The target is the DNA mismatch endonuclease Vsr from Acidisoma cellulosilyticum.

Target sequence: MAAIRTGNTKPELAVRRALHARGFRYRLHVKALPGTPDLVMPGRRVAVFVHGCFWHGCLKCDRGIRRPKENAEFWAKKLTQNQARDSRNVVDLQALGWRVVTFWECDTRSKEKLESAIDGLQTFVRV

Starting minibinder sequence: MSLRELRRTVSGVLNLLHNALLRFSPNPRGMRRIVREYERRIRSARSRRELARVLEDMADAVDLYIEQAKGLPRAVARRYRRAIEARIREVR

All structures and binding outcomes described here are computed predictions, not measurements.

## Round 1: p.Leu16Ile/p.Arg23Gln/p.Val76Ile

In binder helix 1, Leu16 rests against target Val101, Phe103, Gly120 and Leu121, while Arg23 grazes target His51, Asp86, Ser87 and Trp104. Val76, in helix 4, brushes target Gln94. Together, the replacements strengthen predicted binding, and this variant becomes the current lead.

Ile16 exchanges target Phe103 for Phe124, Gln23 hydrogen-bonds to target Ser87, and Ile76 stays peripheral. Binder Asn15 loses its hydrogen bond to target Asp107. Altered packing or the new bond may help, but neither is tested alone.

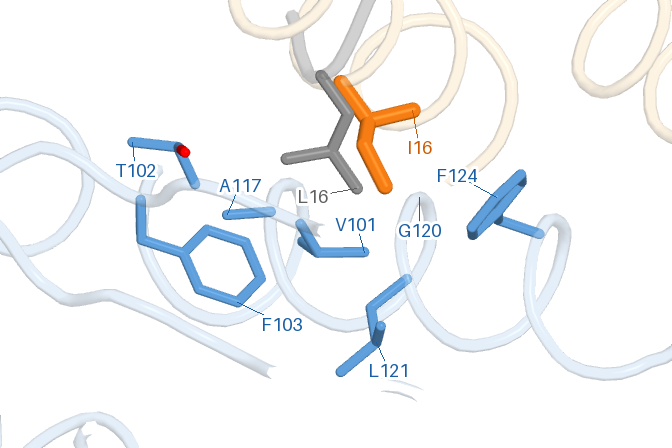
Replacement p.Leu16Ile, with the old side chain gray, the new one orange, and target residues including Val101, Phe103 and Phe124 blue. Here and below, any dashes link polar atoms that lie close in one sampled model; the text counts only contacts that most of the models share.

## Round 2: p.Arg8Lys

Here Arg8 in helix 1 is examined. It lies against target Glu115, Ser116 and Asp119, near the like-charged Arg22, with a backbone hydrogen bond to Ser116 and a salt bridge to Asp119. Predicted binding is greatly diminished by lysine.

The variant cannot be placed reliably. Since lysine keeps the charge, arginine's reach and broad guanidinium group probably matter.

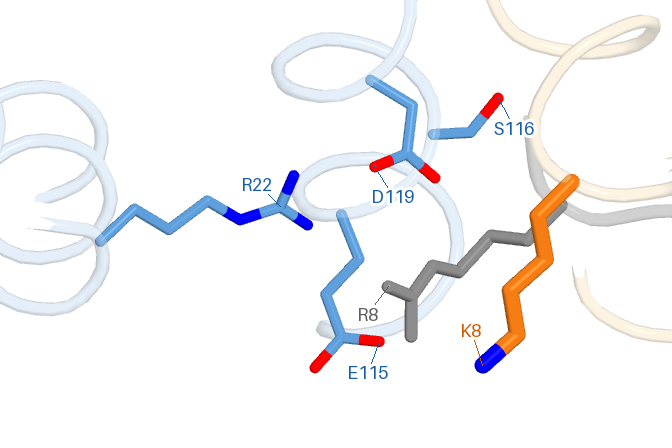
Replacement p.Arg8Lys beside target Arg22, Glu115, Ser116 and Asp119.

## Round 3: p.Gly12Asn

Gly12, a turn further along helix 1, makes a backbone hydrogen bond to target Ser116. If asparagine is engineered here, the target is expected to find the binder a far looser partner.

No dependable binding geometry emerges. The helix may approach the target too closely to admit a side chain.

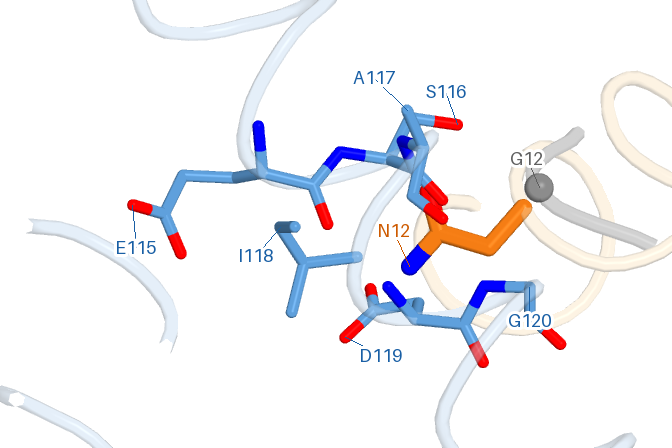
Replacement p.Gly12Asn, overlaid on the earlier pose, near target Ser116, Asp119 and Gly120.

## Round 4: p.Leu17His

Leu17 in helix 1 has no lasting contact with the target. Histidine leaves the modelled hold tighter than that of the current lead and is carried forward.

His17 brushes target Phe124. Binder Val13 gains target Gly120, binder Asn15 recovers its bond to target Asp107, and binder Ile16 trades target Leu121 for Phe103. Binder His18 and Leu72 lose packing with target Lys60 and Val91, respectively. The benefit may come from a small resettling of the helix.

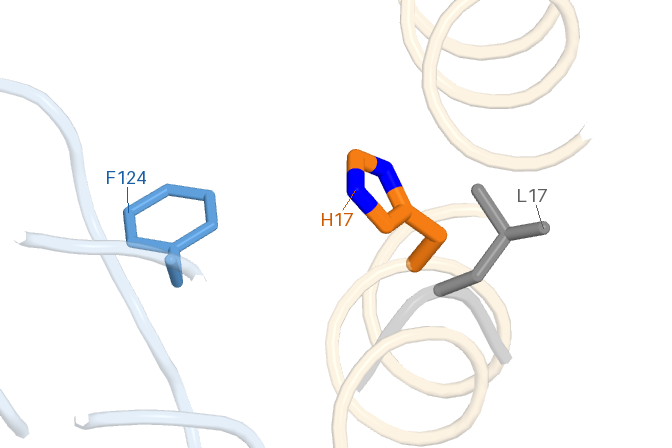
Replacement p.Leu17His beside target Phe124.

## Round 5: p.Gly12Ala

Alanine adds only a methyl group to binder Gly12, the backbone partner of target Ser116. If it is introduced, the predicted verdict for binding is severe impairment.

Ala12 presses on target Asp119. Although new contacts appear further along the helix, binder Arg8 loses target Glu115 and its backbone bond to Ser116. Even a methyl group seems to displace this end of the helix.

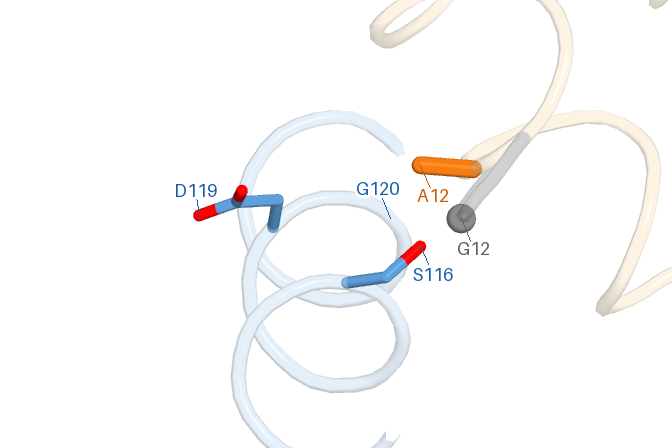
Replacement p.Gly12Ala with target Ser116, Asp119 and Gly120.

## Round 6: p.His17Phe

Binder His17, in light contact with target Phe124, becomes a larger, nonpolar ring. The prediction is a binder likely much looser than the current lead.

Phe17 finds no stable partner. Binder Val13, Leu22 and Phe24 lose packing with target Gly120, Lys60 and Ser87, respectively, and binder Arg79 nears the like-charged target Arg99. Histidine outperforms both leucine and phenylalanine, suggesting that its polarity or shape matters more than hydrophobicity.

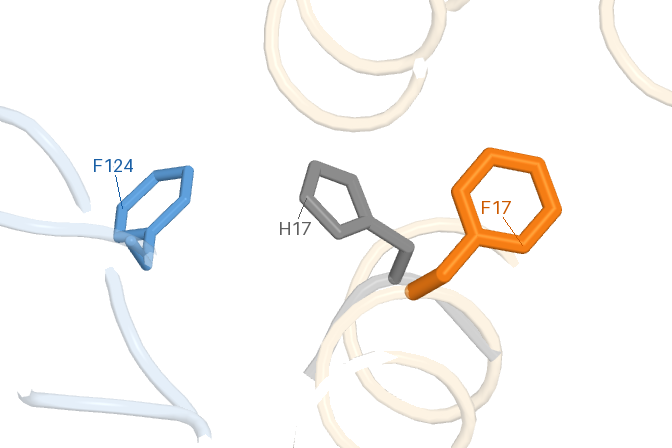
Replacement p.His17Phe beside target Phe124.

## Round 7: p.Gly12Ala/p.Val54Ile

Binder Gly12 bonds to target Ser116, whereas Val54 in helix 3 makes no persistent target contact. The pair of replacements sharply weakens predicted binding.

Ile54 stays out of the interface. Ala12 again meets target Asp119, and binder Arg8 suffers the same losses as in round 5, so alanine probably suffices to explain the result.

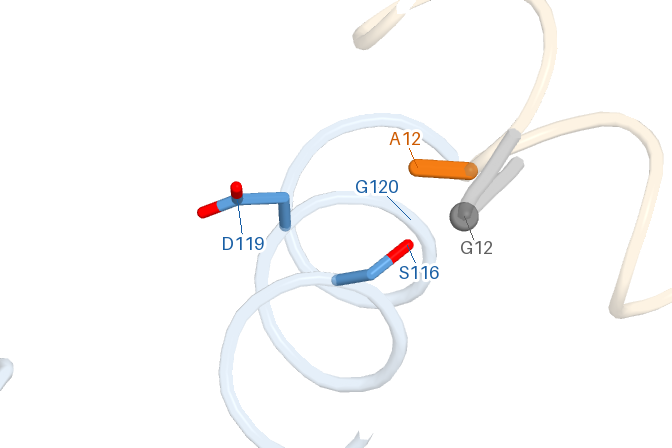
Replacement p.Gly12Ala facing target Ser116, Asp119 and Gly120.

## Round 8: p.Val13Ile/p.Asn19Leu/p.Arg32Lys

In helix 1, Val13 contacts target Gly120 and Thr123. Binder Asn19 hydrogen-bonds to target Lys60, Asp107 and the Thr102 backbone while resting on Trp104. Arg32 in helix 2 touches target Ile65. Computed binding is greatly diminished by replacing them.

No trustworthy pose results. Leucine cannot reproduce asparagine's side-chain hydrogen bonds, a plausible cause, although the other replacements may contribute.

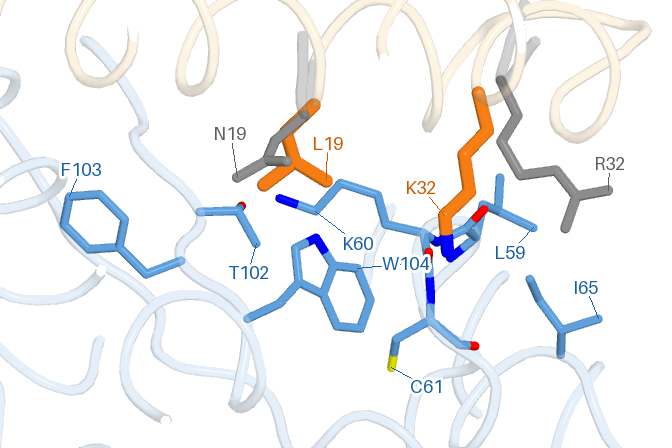
Replacements p.Asn19Leu/p.Arg32Lys, overlaid on the earlier pose, near target Lys60, Ile65, Thr102 and Trp104.

## Round 9: p.Ala20Val/p.Asn27Asp

Neither Ala20 in helix 1 nor Asn27 in the following loop consistently touches the target. With both replaced, the target is predicted to find a tighter partner, which becomes the current lead.

The new residues also lack steady contacts, but binder Ile16 regains target Leu121 and binder Phe24 gains target Val91. The effect appears indirect, perhaps through better seating of these hydrophobic neighbours.

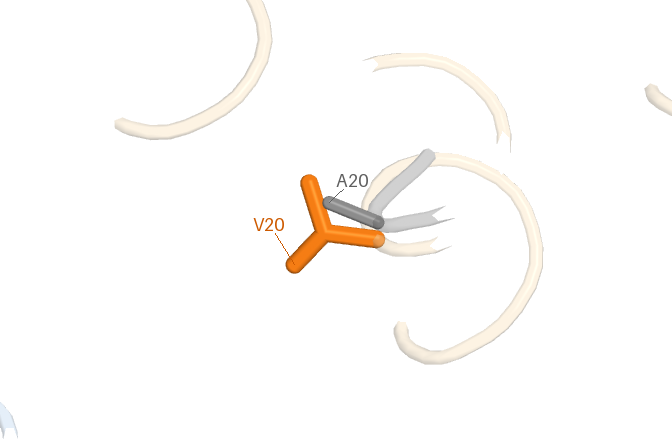
Replacement p.Ala20Val, with no target residue close enough to draw.

## Round 10: p.Arg32Val/p.Arg36Gln

In helix 2, Arg32 hydrogen-bonds to the backbone of target Leu59 and leans on target Ile65, while Arg36 grazes target Lys60. The replacements leave the predicted hold tighter, and both are kept.

Val32 now sits against target Leu59, and Gln36 hydrogen-bonds to the target Lys60 backbone. A nonpolar partner for leucine and less positive charge near lysine could each help.

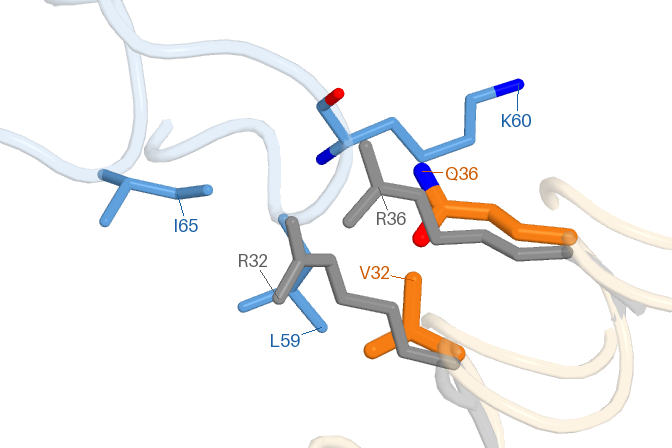
Replacements p.Arg32Val/p.Arg36Gln with target Leu59, Lys60 and Ile65.

## Round 11: p.Val13Ile/p.Ile16Val/p.Phe24Glu

Along helix 1, Val13 meets target Gly120 and Thr123; Ile16 meets target Val101, Phe103, Leu121 and Phe124; and Phe24 covers target Ser87, Val90 and Val91. If these replacements are introduced, the computed verdict is major impairment.

Ile13 adds target Phe124, and Val16 trades target Leu121 for Gly120. Glu24 gives up the ring's packing and hydrogen-bonds to target Gln94, while binder Asn19 loses target Trp104. Reduced hydrophobic coverage probably outweighs the gains.

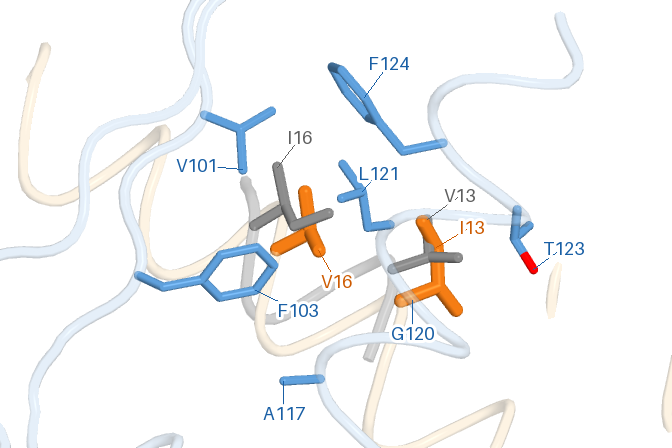
Replacements p.Val13Ile/p.Ile16Val near target Val101, Phe103, Leu121 and Phe124.

## Round 12: p.Gly12Ser/p.Phe24Tyr

Hydroxyl-bearing residues replace binder Gly12, beside target Ser116, and binder Phe24, over target Ser87, Val90 and Val91. The binder is predicted to be far looser than the current lead.

Its placement is uncertain. Crowding at position 12 would match earlier rounds, leaving tyrosine's own effect unknown.

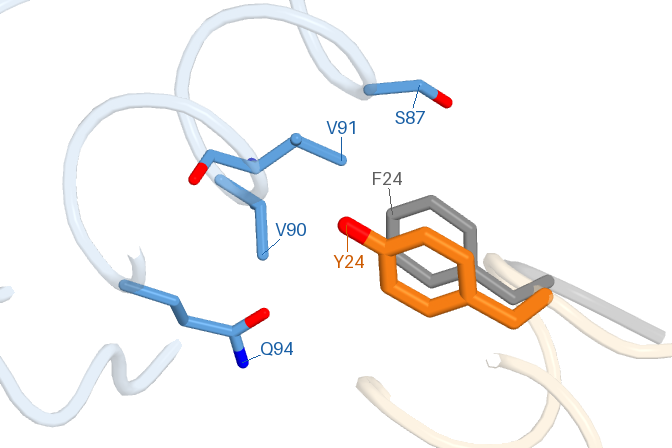
Replacement p.Phe24Tyr, overlaid on the earlier pose, near target Ser87, Val90, Val91 and Gln94.

## Round 13: p.Val13Ala/p.Ile16Gln/p.Phe24Leu/p.Leu72Asn

Binder Val13 and Ile16 cover the target patch around Val101, Gly120 and Phe124. Binder Phe24 lies over target Val90, and loop residue Leu72 skims target Val91 and Gln94. The combination greatly weakens modelled binding.

No reliable complex is obtained. Smaller side chains and a polar amide at position 16 plausibly undermine hydrophobic packing, though their effects cannot be separated.

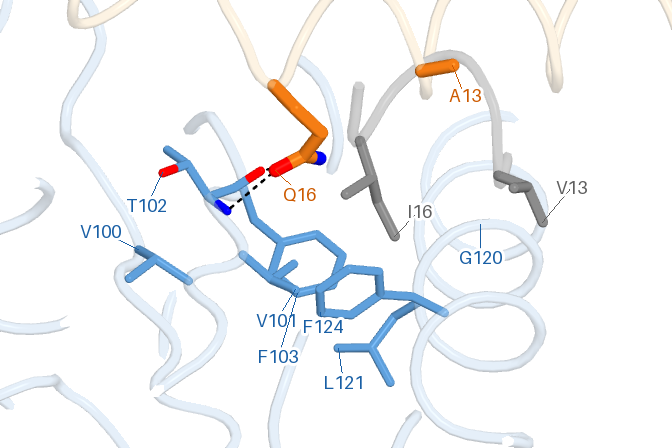
Replacements p.Val13Ala/p.Ile16Gln near target Val101, Phe103, Gly120 and Phe124.

## Round 14: p.Gly12Ala/p.Phe24Tyr

Here alanine replaces the binder glycine bonded to target Ser116, and tyrosine replaces the ring covering target Ser87, Val90 and Val91. Expected binding is strongly diminished.

New contacts cannot be assigned with confidence. Alanine is already damaging alone, so this round also says little about tyrosine.

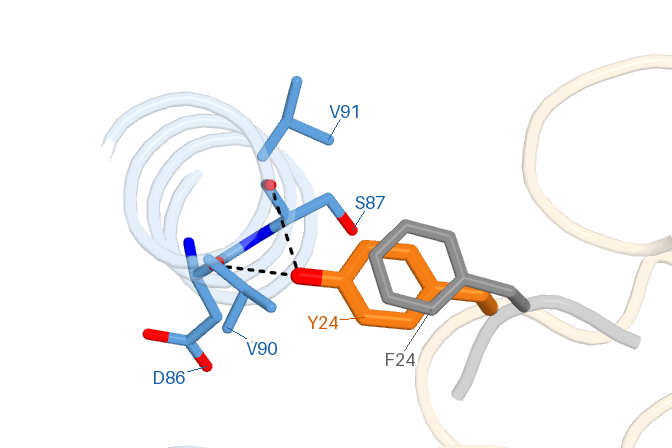
Replacement p.Phe24Tyr with target Asp86, Ser87, Val90 and Val91.

## Round 15: p.Arg4Thr/p.Gly12Glu/p.Val20Met/p.Gln23Met

In helix 1, Arg4 and Val20 lack stable target contacts, Gly12 bonds to target Ser116, and Gln23 skims target Asp86, Ser87, Val90 and Thr102. With these replaced, the target is expected to find a much looser partner.

The pose is unresolved. Glutamate would bring bulk and negative charge close to target Asp119, a likely but unisolated cause.

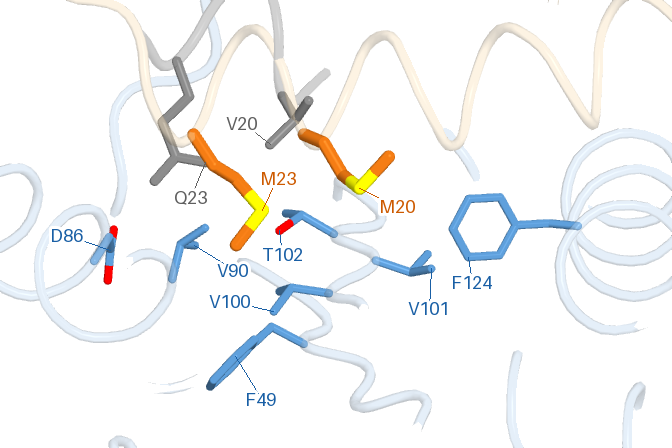
Replacements p.Val20Met/p.Gln23Met, overlaid on the earlier pose, near target Asp86, Val90, Thr102 and Phe124.

## Round 16: p.His18Phe/p.Asp63Gly/p.Leu64Pro/p.Arg79Gln

His18 in helix 1 and Asp63 and Leu64 in helix 3 have no regular target partners, while Arg79 in helix 4 grazes target Gln94. The replacements leave the computed hold tighter, and all enter the current lead.

Of the new residues, only Gln79 engages the target, at Arg99. Binder Ile16, Asn19 and Pro28 gain packing with target Gly120, Thr102 and Leu59, respectively. Removing a positive charge near target Arg99 may help. Glycine and proline usually destabilize helices, and the contacts do not explain their role here.

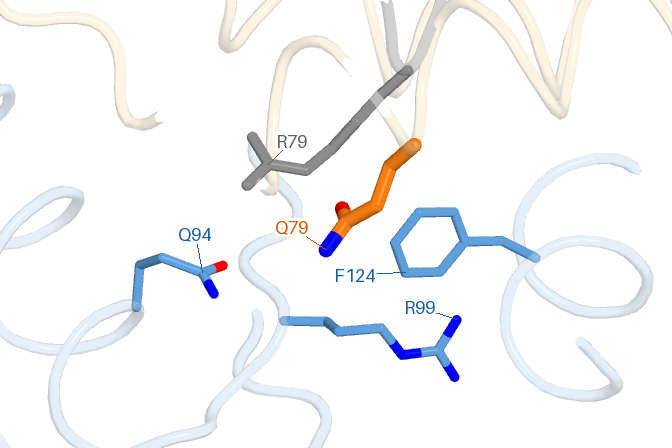
Replacement p.Arg79Gln with target Gln94, Arg99 and Phe124.

## Round 17: p.Ser11Asn/p.Phe24Ile/p.Arg29Asn

In helix 1, Ser11 brushes target Ser116, and Phe24 covers target Ser87, Val90 and Val91. Arg29 in helix 2 rests on target Leu59. If these are replaced, the predicted verdict is impairment, so the current lead stands.

Asn11 remains marginal, Ile24 retains only target Val90, and Asn29 disengages. Binder Pro73 and Ala75 also lose packing with target Gln94. These losses seem to outweigh gains such as a hydrogen bond from binder Gln23 to target His51.

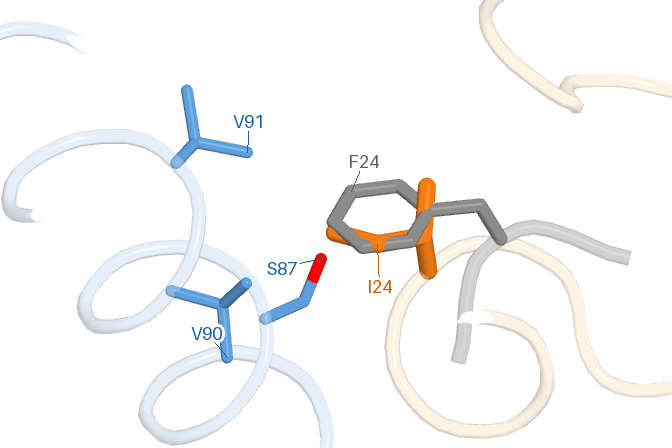
Replacement p.Phe24Ile with target Ser87, Val90 and Val91.

## What the predictions favor

The best design comes from round 16 and combines the replacements of rounds 1, 4, 9, 10 and 16. It has a confidently modelled interface and is predicted to bind far better than the starting design.

Its sequence: MSLRELRRTVSGVLNIHFNVLLQFSPDPRGMVRIVQEYERRIRSARSRRELARVLEDMADAVGPYIEQAKGLPRAIARQYRRAIEARIREVR

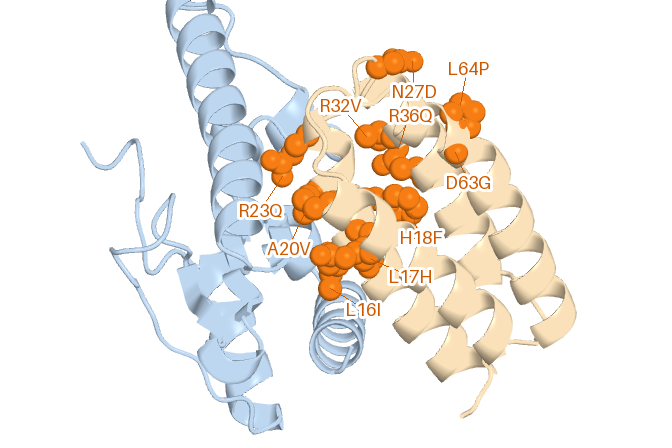
The final complex, with the target pale blue, the binder pale orange, and side chains that differ from the start as orange spheres.

The predictions favor an interface carried by binder helix 1. Arginine at position 8 pairs with target Asp119, and glycine at 12 permits close approach to target Ser116. Binder Val13 and Ile16 supply branched hydrophobic groups for the target patch around Val101, Phe103, Gly120 and Phe124, with binder His17 at its edge. The amides of binder Asn15 and Asn19 bond to target Lys60 and Asp107, and the binder's Phe24 ring covers target Ser87, Val90 and Val91.

Around this helix, the favored design sets binder Pro28, Arg29 and Val32 against target Leu59, binder Pro73, Ala75 and Ile76 against target Gln94, and the binder's neutral Gln79 against target Arg99.

The clearest things to avoid in the binder are a side chain at position 12, lysine at 8 and phenylalanine at 17. On the less certain evidence of combined replacements, the predictions also disfavor losing the amide at 19, shrinking position 16 or making it polar, and giving up the ring at 24.